# Fitting a minibinder to a DUF2508 protein

The surface covered by the binder is a patch of helix and loop on a DUF2508 domain-containing protein from Anoxybacter fermentans. It mixes aromatic and aliphatic side chains with polar and acidic ones. All structures and binding outcomes here are computed, and none is measured in the laboratory.

Target sequence: MIVERFKDLVYEYWNSSSEETVRLREEIEDAKKDWICAQNYFQNVTDPDLIDHAIYMLEAAEAKYTYLLKQARNSMIR

Starting binder, 89 residues: SNLSDEEFREAVEEAFELEPEESYERLRAIIRAGLSARHRQILAQAFYMQGMEFESEELKEAAISAVRSGASEAQLERVLERWRALRRQ

Co-folded model of the target and the binder:
């Protein structure tokens, strides 16, 4: 059956996933956690002297997470 | 009455979960009821998070400007109108 041959090919491909793919996924998960932490910090900041710091941290975390998602998309396309 | 900061955050989150036009009317009523300085800041911060969720640089910039300058009622109404325009797309 063509479907069963496809399942076999998919399992072999997934089993041979590169260390780079696994590391990229871990980096994305870590960046997402950092972004969530920055969101919580920004939402709770009260000190006017820290508002800009909270905004910069939030924007940096978003940029890193977005960048890593783009890398993952490029890896899948390639 | 005087909601705690956490109670106010929850009320704002609930308002954003409503259908867009109902959400607009609830948020408009919240702003016009008169807010403490801290609650105005919380609301402006929540609008920034909406800009992130919907990927709107215009909303994010308007919300940050409000956060930096004290989130006056007039600023919050401007931010709310940008949010409404975004949600109508």
């Amino acid at each position: 059956m063509i479907v069963e041959r496809f399942k076999d090919l998919v399992y072999e491909y997934w089993n041979s996933s590169s260390e780079e793919t696994v590391r990229l996924r871990e980096e994305i998960e870590d960046a997402k956690k950092d972004w969530i932490c920055a969101q919580n910090y920004f939402q709770n900041v009260t000190d006017p002297d820290l508002i800009d710091h909270a905004i910069y941290m939030l924007e940096a975390a978003e940029a890193k997470y977005t960048y890593l998602l783009k890398q993952a998309r490029n890896s899948m396309i390639r | 009455s005087n909601l705690s900061d956490e109670e106010f955050r929850e009320a704002v989150e609930e308002a954003f979960e409503l259908e867009p036009e109902e959400s607009y009317e609830r948020l408009r009523a919240i702003i016009r009821a008169g807010l403490s300085a801290r609650h105005r800041q919380i609301l402006a911060q929540a609008f920034y998070m909406q800009g992130m969720e919907f990927e709107s640089e215009e909303l994010k910039e308007a919300a940050i400007s409000a956060v930096r300058s004290g989130a006056s009622e007039a600023q919050l109404e401007r931010v709310l109108e940008r949010w409404r325009a975004l949600r109508r797309q």

On the target, Trp35, Gln39, Phe42, Gln43 and Asn44 lead into a loop at Val45 and Thr46, followed by a helix bearing Ile51, Asp52, Ile55, Leu58, Glu59 and Glu62. The binder meets this surface mainly with helices 3 and 4. Every swap is made in the binder, and each round builds on the running best, initially the starting design.

## Round 1: R9F and M52Y

Upon swapping in R9F and M52Y, the complex is predicted to form far less readily. In the starting binder, Arg9 on helix 1 hydrogen-bonds to target Asn44, while Met52 on helix 3 rests against target Trp35, Leu58 and Glu62. Both flexible chains become rigid rings. The variant cannot be placed reliably, so its contacts are unknown, and it is set aside.

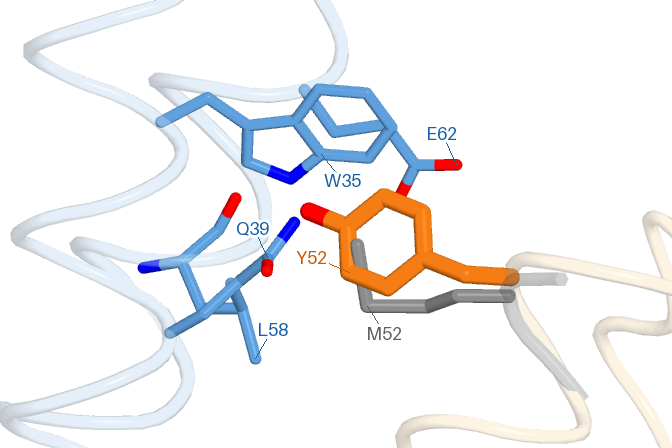
M52Y, laid onto the earlier pose near target Trp35, Leu58 and Glu62, with the old side chain gray, the new one orange and target residues blue. Dashes in these pictures mark polar contacts in a single prediction; the text counts only contacts that most of the models share.

## Round 2: R38F, Q45S, V67P and R68H

Compared with the running best, R38F, Q45S, V67P and R68H are predicted to reduce affinity greatly. On helix 3, Arg38 lies against target Thr46, and Gln45 hydrogen-bonds to the backbone of target Phe42 and Val45. On helix 4, Val67 touches target Ile51, and Arg68 forms a salt bridge with target Asp52. No dependable pose emerges. Proline may disrupt the helix, but any of the swaps could contribute, and none is kept.

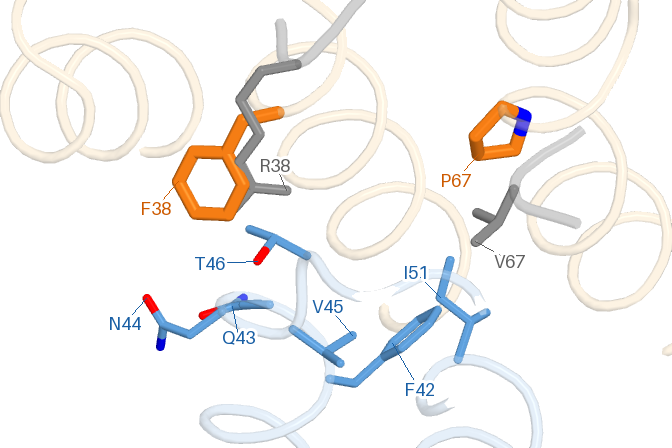
R38F and V67P near target Thr46 and Ile51.

## Round 3: R9N, Q41L, Q45S and I64K

Probably, R9N, Q41L, Q45S and I64K leave the binder holding the target less tightly in the model. The binder's Gln41, on helix 3, only grazes target Ile51, whereas Ile64, on helix 4, packs against target Ile55. Lysine brings charge to that nonpolar contact, and Asn9 and Ser45 may be too short to make their predecessors' hydrogen bonds. With the pose uncertain, these remain guesses. The starting design stays.

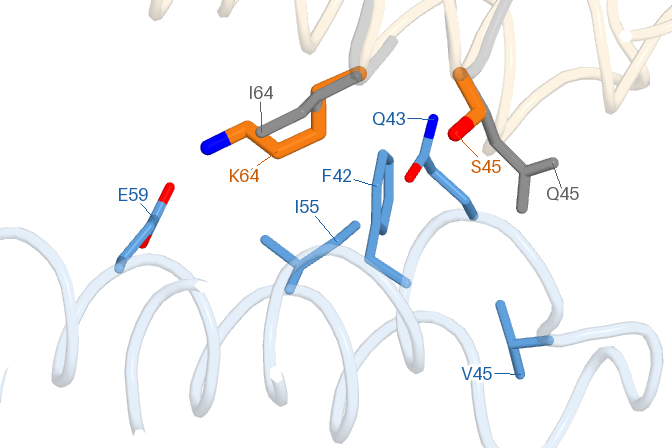
Q45S and I64K, laid onto the earlier pose near target Phe42, Val45 and Ile55.

## Round 4: V67L and R82I

With V67L and R82I, the complex is predicted to form more readily. Leu67 keeps valine's contact with target Ile51 and also reaches target Phe42, plausibly filling the nonpolar patch better. Position 82, on helix 5, has no lasting target contact before or after, though its share of the gain is untested. The binder's Gln41 now lies against target Thr46 and hydrogen-bonds to its backbone, while Arg9 loses its bond to target Asn44. This becomes the running best.

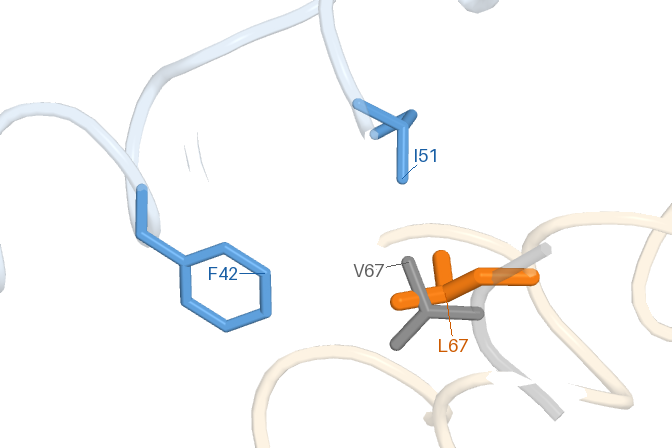
V67L beside target Phe42 and Ile51.

## Round 5: R9Q, R38E, M52F and L67I

R9Q, R38E, M52F and L67I are predicted to cut affinity sharply relative to the running best. The binder's Arg38 donates a hydrogen bond to the backbone of target Val45, which a charged glutamate side chain cannot do. Phe52 and Ile67 also reshape side chains that meet the target's nonpolar surface, while Arg9 was only brushing the target. The variant has no reliable placement to distinguish these effects and is dropped.

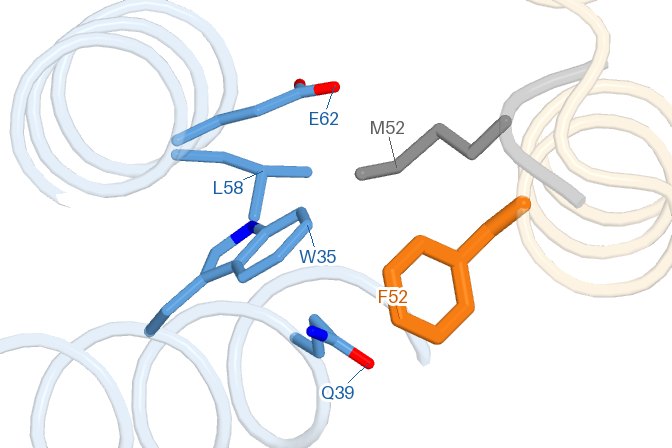
M52F near target Trp35, Gln39, Leu58 and Glu62.

## Round 6: Y48N and M52F

Y48N and M52F probably leave the binder attached far less tightly in the model. The ring of Tyr48, on helix 3, covers target Phe42 and Leu58, a job for which small, polar asparagine seems ill suited. Phe52 may also fit poorly where methionine meets target Trp35 and Leu58. Again the pose is unresolved, and neither swap is retained.

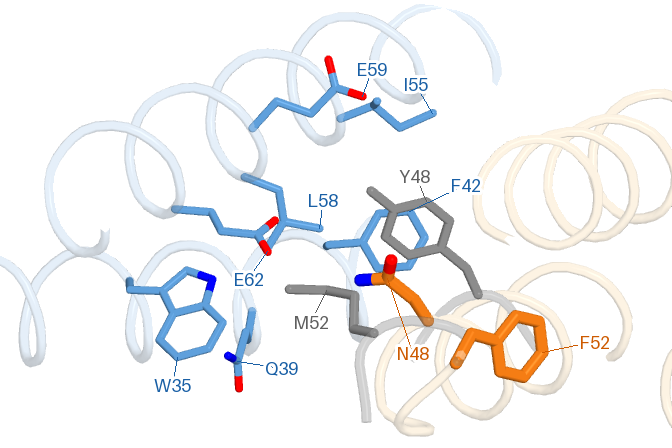
Y48N and M52F, laid onto the earlier pose near target Trp35, Phe42 and Leu58.

## Round 7: R38D and M52Y

Upon introducing R38D and M52Y, the complex is expected to form less readily. Short, acidic Asp38 loses arginine's hold on target Val45 and Thr46. Tyr52 still meets target Trp35 but leaves Leu58. The binder's Gln41 gains a bond to the target Val45 backbone while ceasing to pack against Thr46. Either swap could account for the decline, and the running best stands.

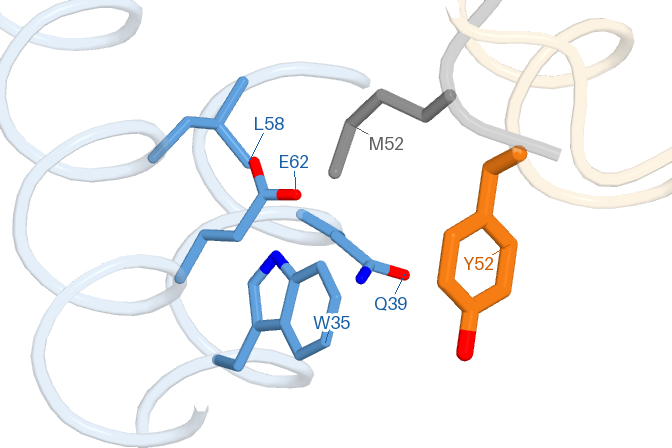
M52Y near target Trp35 and Leu58.

## Round 8: Q41S and R68A

Against the running best, Q41S and R68A are predicted to reduce affinity substantially. Ser41 no longer reaches target Thr46, and Ala68 cannot form the salt bridge with target Asp52. The binder's Met52 picks up target Glu62, while Met49 slips off target Gln43. The long polar side chains appear to be anchors, although their separate worth is unknown. Both swaps are discarded.

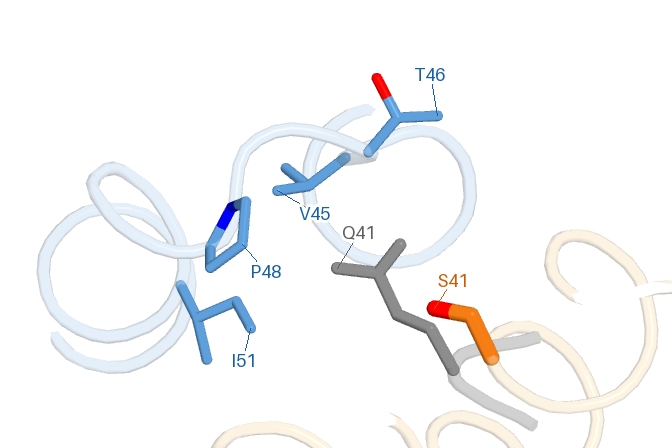
Q41S near target Val45, Thr46, Pro48 and Ile51.

## Round 9: M49L

Probably, M49L leaves the binder gripping the target far more tightly in the model. Leu49, on helix 3, touches the same target residues as methionine: Gln39, Phe42 and Gln43. Its branched, less flexible shape may seat the helix better, since contacts change around it. Tyr48 gains a hydrogen bond to target Glu59, Gln45 settles against target Gln43, and Arg9 regains target Asn44. Gln41 stops packing against target Thr46, and Lys60 loses a salt bridge with target Glu62. The variant becomes the running best.

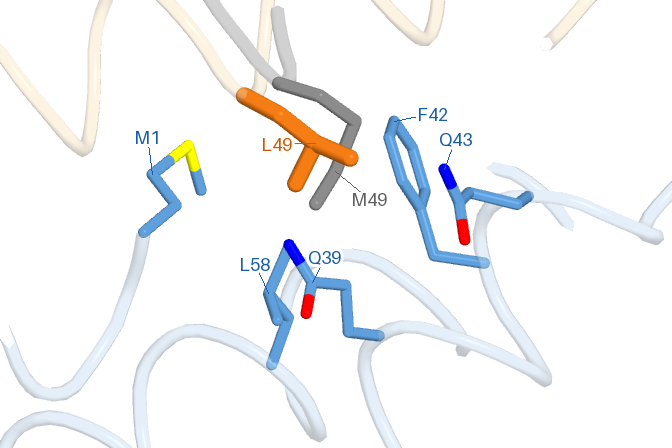
M49L beside target Gln39, Phe42 and Gln43.

## Round 10: R38Q

With R38Q, the complex is predicted to form much less readily. Gln38 still lies against target Thr46, but arginine's hydrogen bonds to the backbone of target Gln43 and Val45 disappear. Other contacts shift too, including the loss of the bond from binder Arg9 to target Asn44. This lone swap suggests that arginine's reach and positive charge suit the backbone carbonyls at the helix end. Arg38 stays.

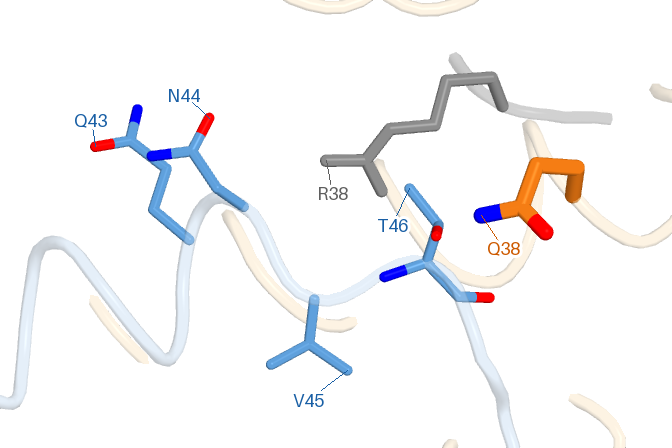
R38Q near target Gln43, Val45 and Thr46.

## Round 11: E53Q

Compared with the running best, E53Q is predicted to roughly preserve affinity. At this helix 3 position, glutamate and glutamine both rest against target Met1, so the charge appears to matter little. The running best is unchanged.

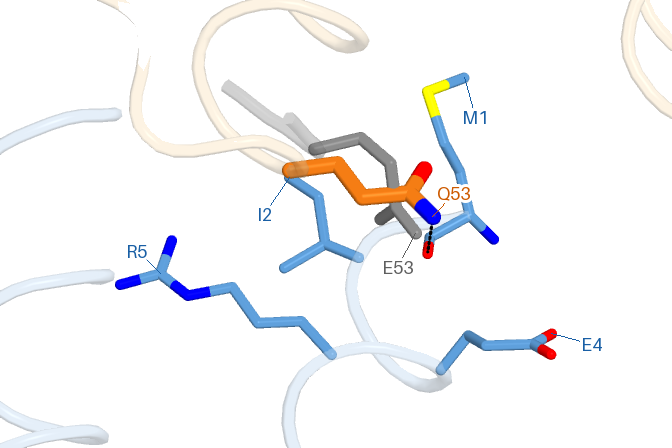
E53Q near target Met1, Ile2, Glu4 and Arg5.

## Round 12: Y48F and L49F

Y48F and L49F probably leave the binder much more loosely bound in the model. Phe48 still covers target Phe42 and Leu58 but lacks the hydroxyl that bonds to target Glu59. Phe49 keeps leucine's partners with more bulk. The binder's Met52 loses target Glu59 and its backbone bond to target Arg5, and Arg9 releases target Asn44. The missing hydroxyl, crowding, or both may be responsible, and the pair is dropped.

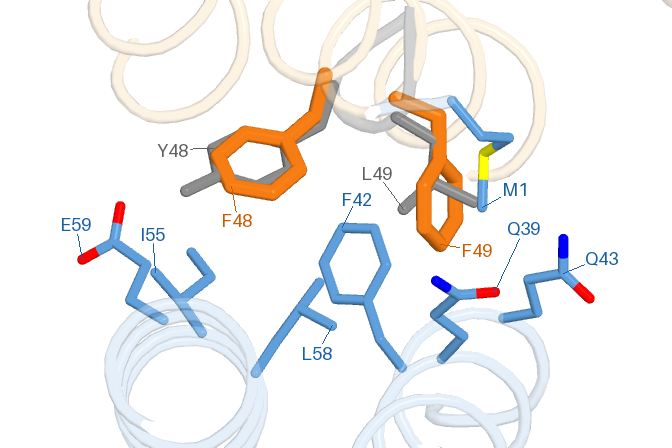
Y48F and L49F near target Phe42, Gln43, Leu58 and Glu59.

## Round 13: Q45K and L49M

Upon making Q45K and L49M, the complex is expected to form far less readily. Lys45 keeps glutamine's backbone bonds and adds another to target Gln43, yet neither it nor Met49 packs against that residue. Binder Arg9 and Met52 lose the same contacts as in round 12. Because L49M undoes the favorable swap of round 9, lysine need not be the cause. Neither is carried forward.

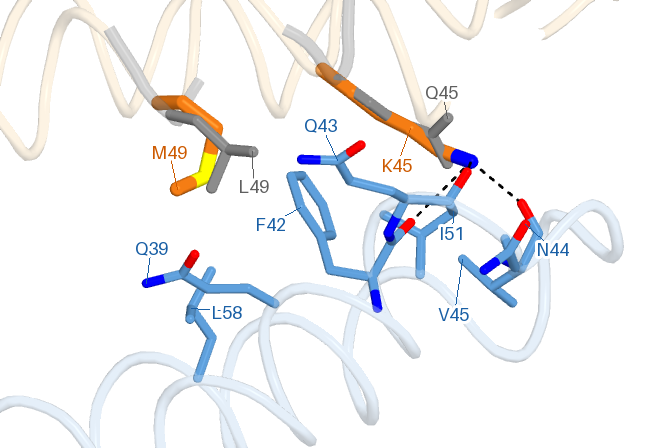
Q45K and L49M near target Phe42, Gln43 and Val45.

## Round 14: E13R

E13R is predicted to reduce affinity relative to the running best. Glu13, on helix 1, only skims target Gln43, and Arg13 makes no consistent contact. The binder's Met52 and Glu55 both lose touch with target Arg5. The local contacts do not explain this result. Glu13 stays.

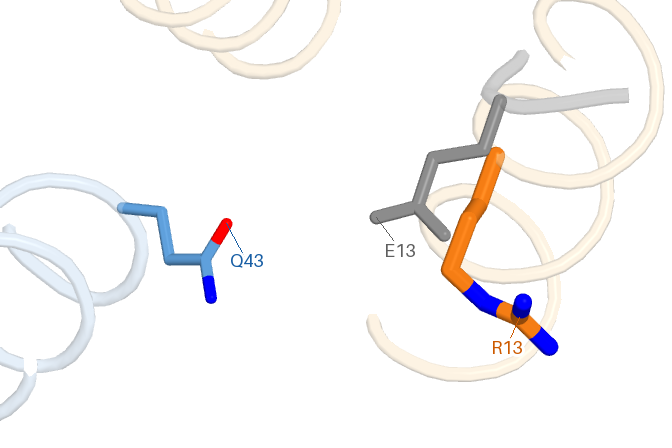
E13R near target Gln43.

## Round 15: R9Q, F16L, I64A and V79A

Probably, R9Q, F16L, I64A and V79A leave the binder holding the target more tightly in the model. Gln9 gives up arginine's hydrogen bonds to target Gln43 and Asn44, and Ala64 merely brushes target Ile55. Positions 16 and 79, on helices 1 and 5, have no stable target contact either way. The binder's Gln41 packs against target Thr46 again, while Met52 leaves target Trp35. These contacts do not readily explain the gain, although smaller side chains might let the helices settle differently. All four swaps enter the running best.

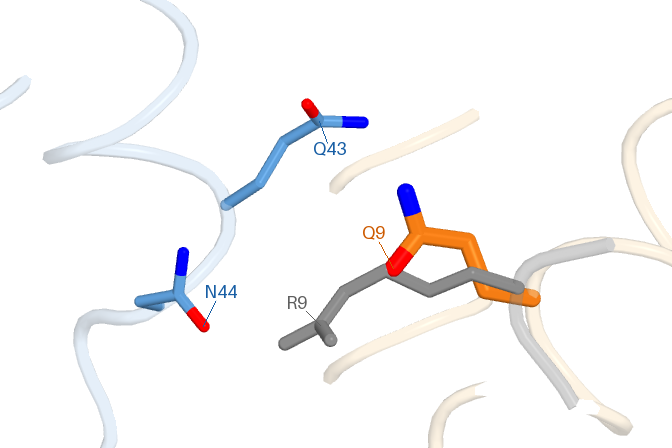
R9Q near target Gln43 and Asn44.

## Round 16: Q9N

With Q9N, the complex is predicted to form about as readily. Both amides only graze target Gln43, so length seems unimportant at this edge. The running best keeps Gln9.

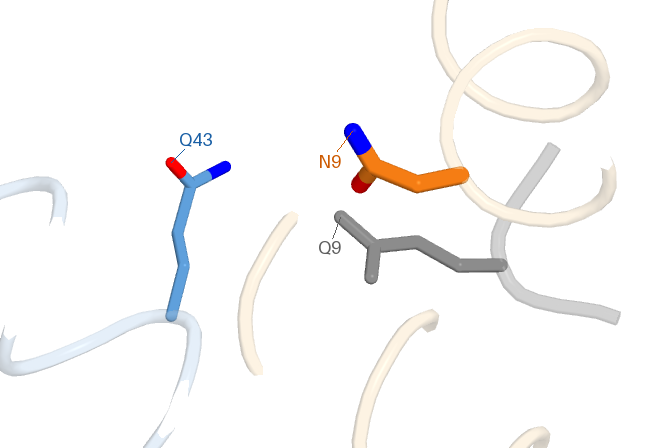
Q9N near target Gln43.

## Round 17: Q9R, E13D, L49F and M52Y

Compared with the running best, Q9R, E13D, L49F and M52Y are predicted to reduce affinity greatly. Arg9 only skims target Gln43, and Asp13 loses even that touch. Phe49 adds target Gln39 to leucine's partners. Tyr52 hydrogen-bonds to target Trp35 and Glu62 but abandons Leu58 and Glu59. The larger rings may disturb the fit despite the new contacts, though no swap is isolated. The variant is set aside.

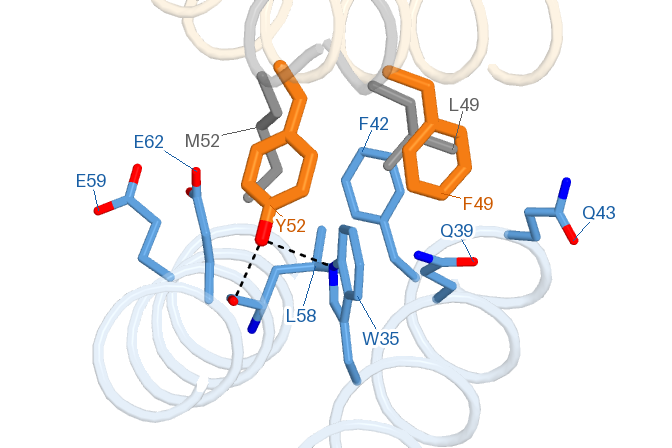
L49F and M52Y near target Trp35, Phe42, Leu58 and Glu62.

## What this target wants from a binder

The best design comes from round 15 and carries R9Q, F16L, M49L, I64A, V67L, V79A and R82I. Its interface is modelled with confidence, and it is predicted to bind far better than the start.

Final sequence: SNLSDEEFQEAVEEALELEPEESYERLRAIIRAGLSARHRQILAQAFYLQGMEFESEELKEAAASALRSGASEAQLERALEIWRALRRQ

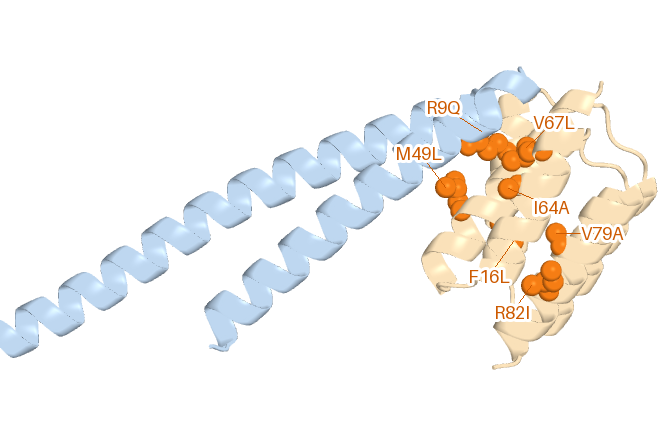
The final complex, with the target pale blue, the binder pale orange and side chains that differ from the start as orange spheres.

The predictions favor a closely fitted nonpolar center over target Phe42, Ile51, Ile55 and Leu58, built from the binder's Tyr48, Leu49, Met52 and Leu67. Leucine over methionine at 49 is the clearest single gain. Every variant with an aromatic ring at 49 or 52 fares worse, though always alongside other swaps.

Around that center, the predictions favor long hydrogen-bond donors facing the backbone in and beside the target's loop: Arg38 above all, with Gln41 and Gln45. The target's acidic residues are met by Arg68 at Asp52, and by Lys60 and the Tyr48 hydroxyl at Glu59. Binder positions 9 and 53 tolerate conservative changes, and 64 can be small. The computed results argue against replacing Arg38, shortening the polar anchors, putting arginine at 13, or adding bulk to the center merely to gain contacts.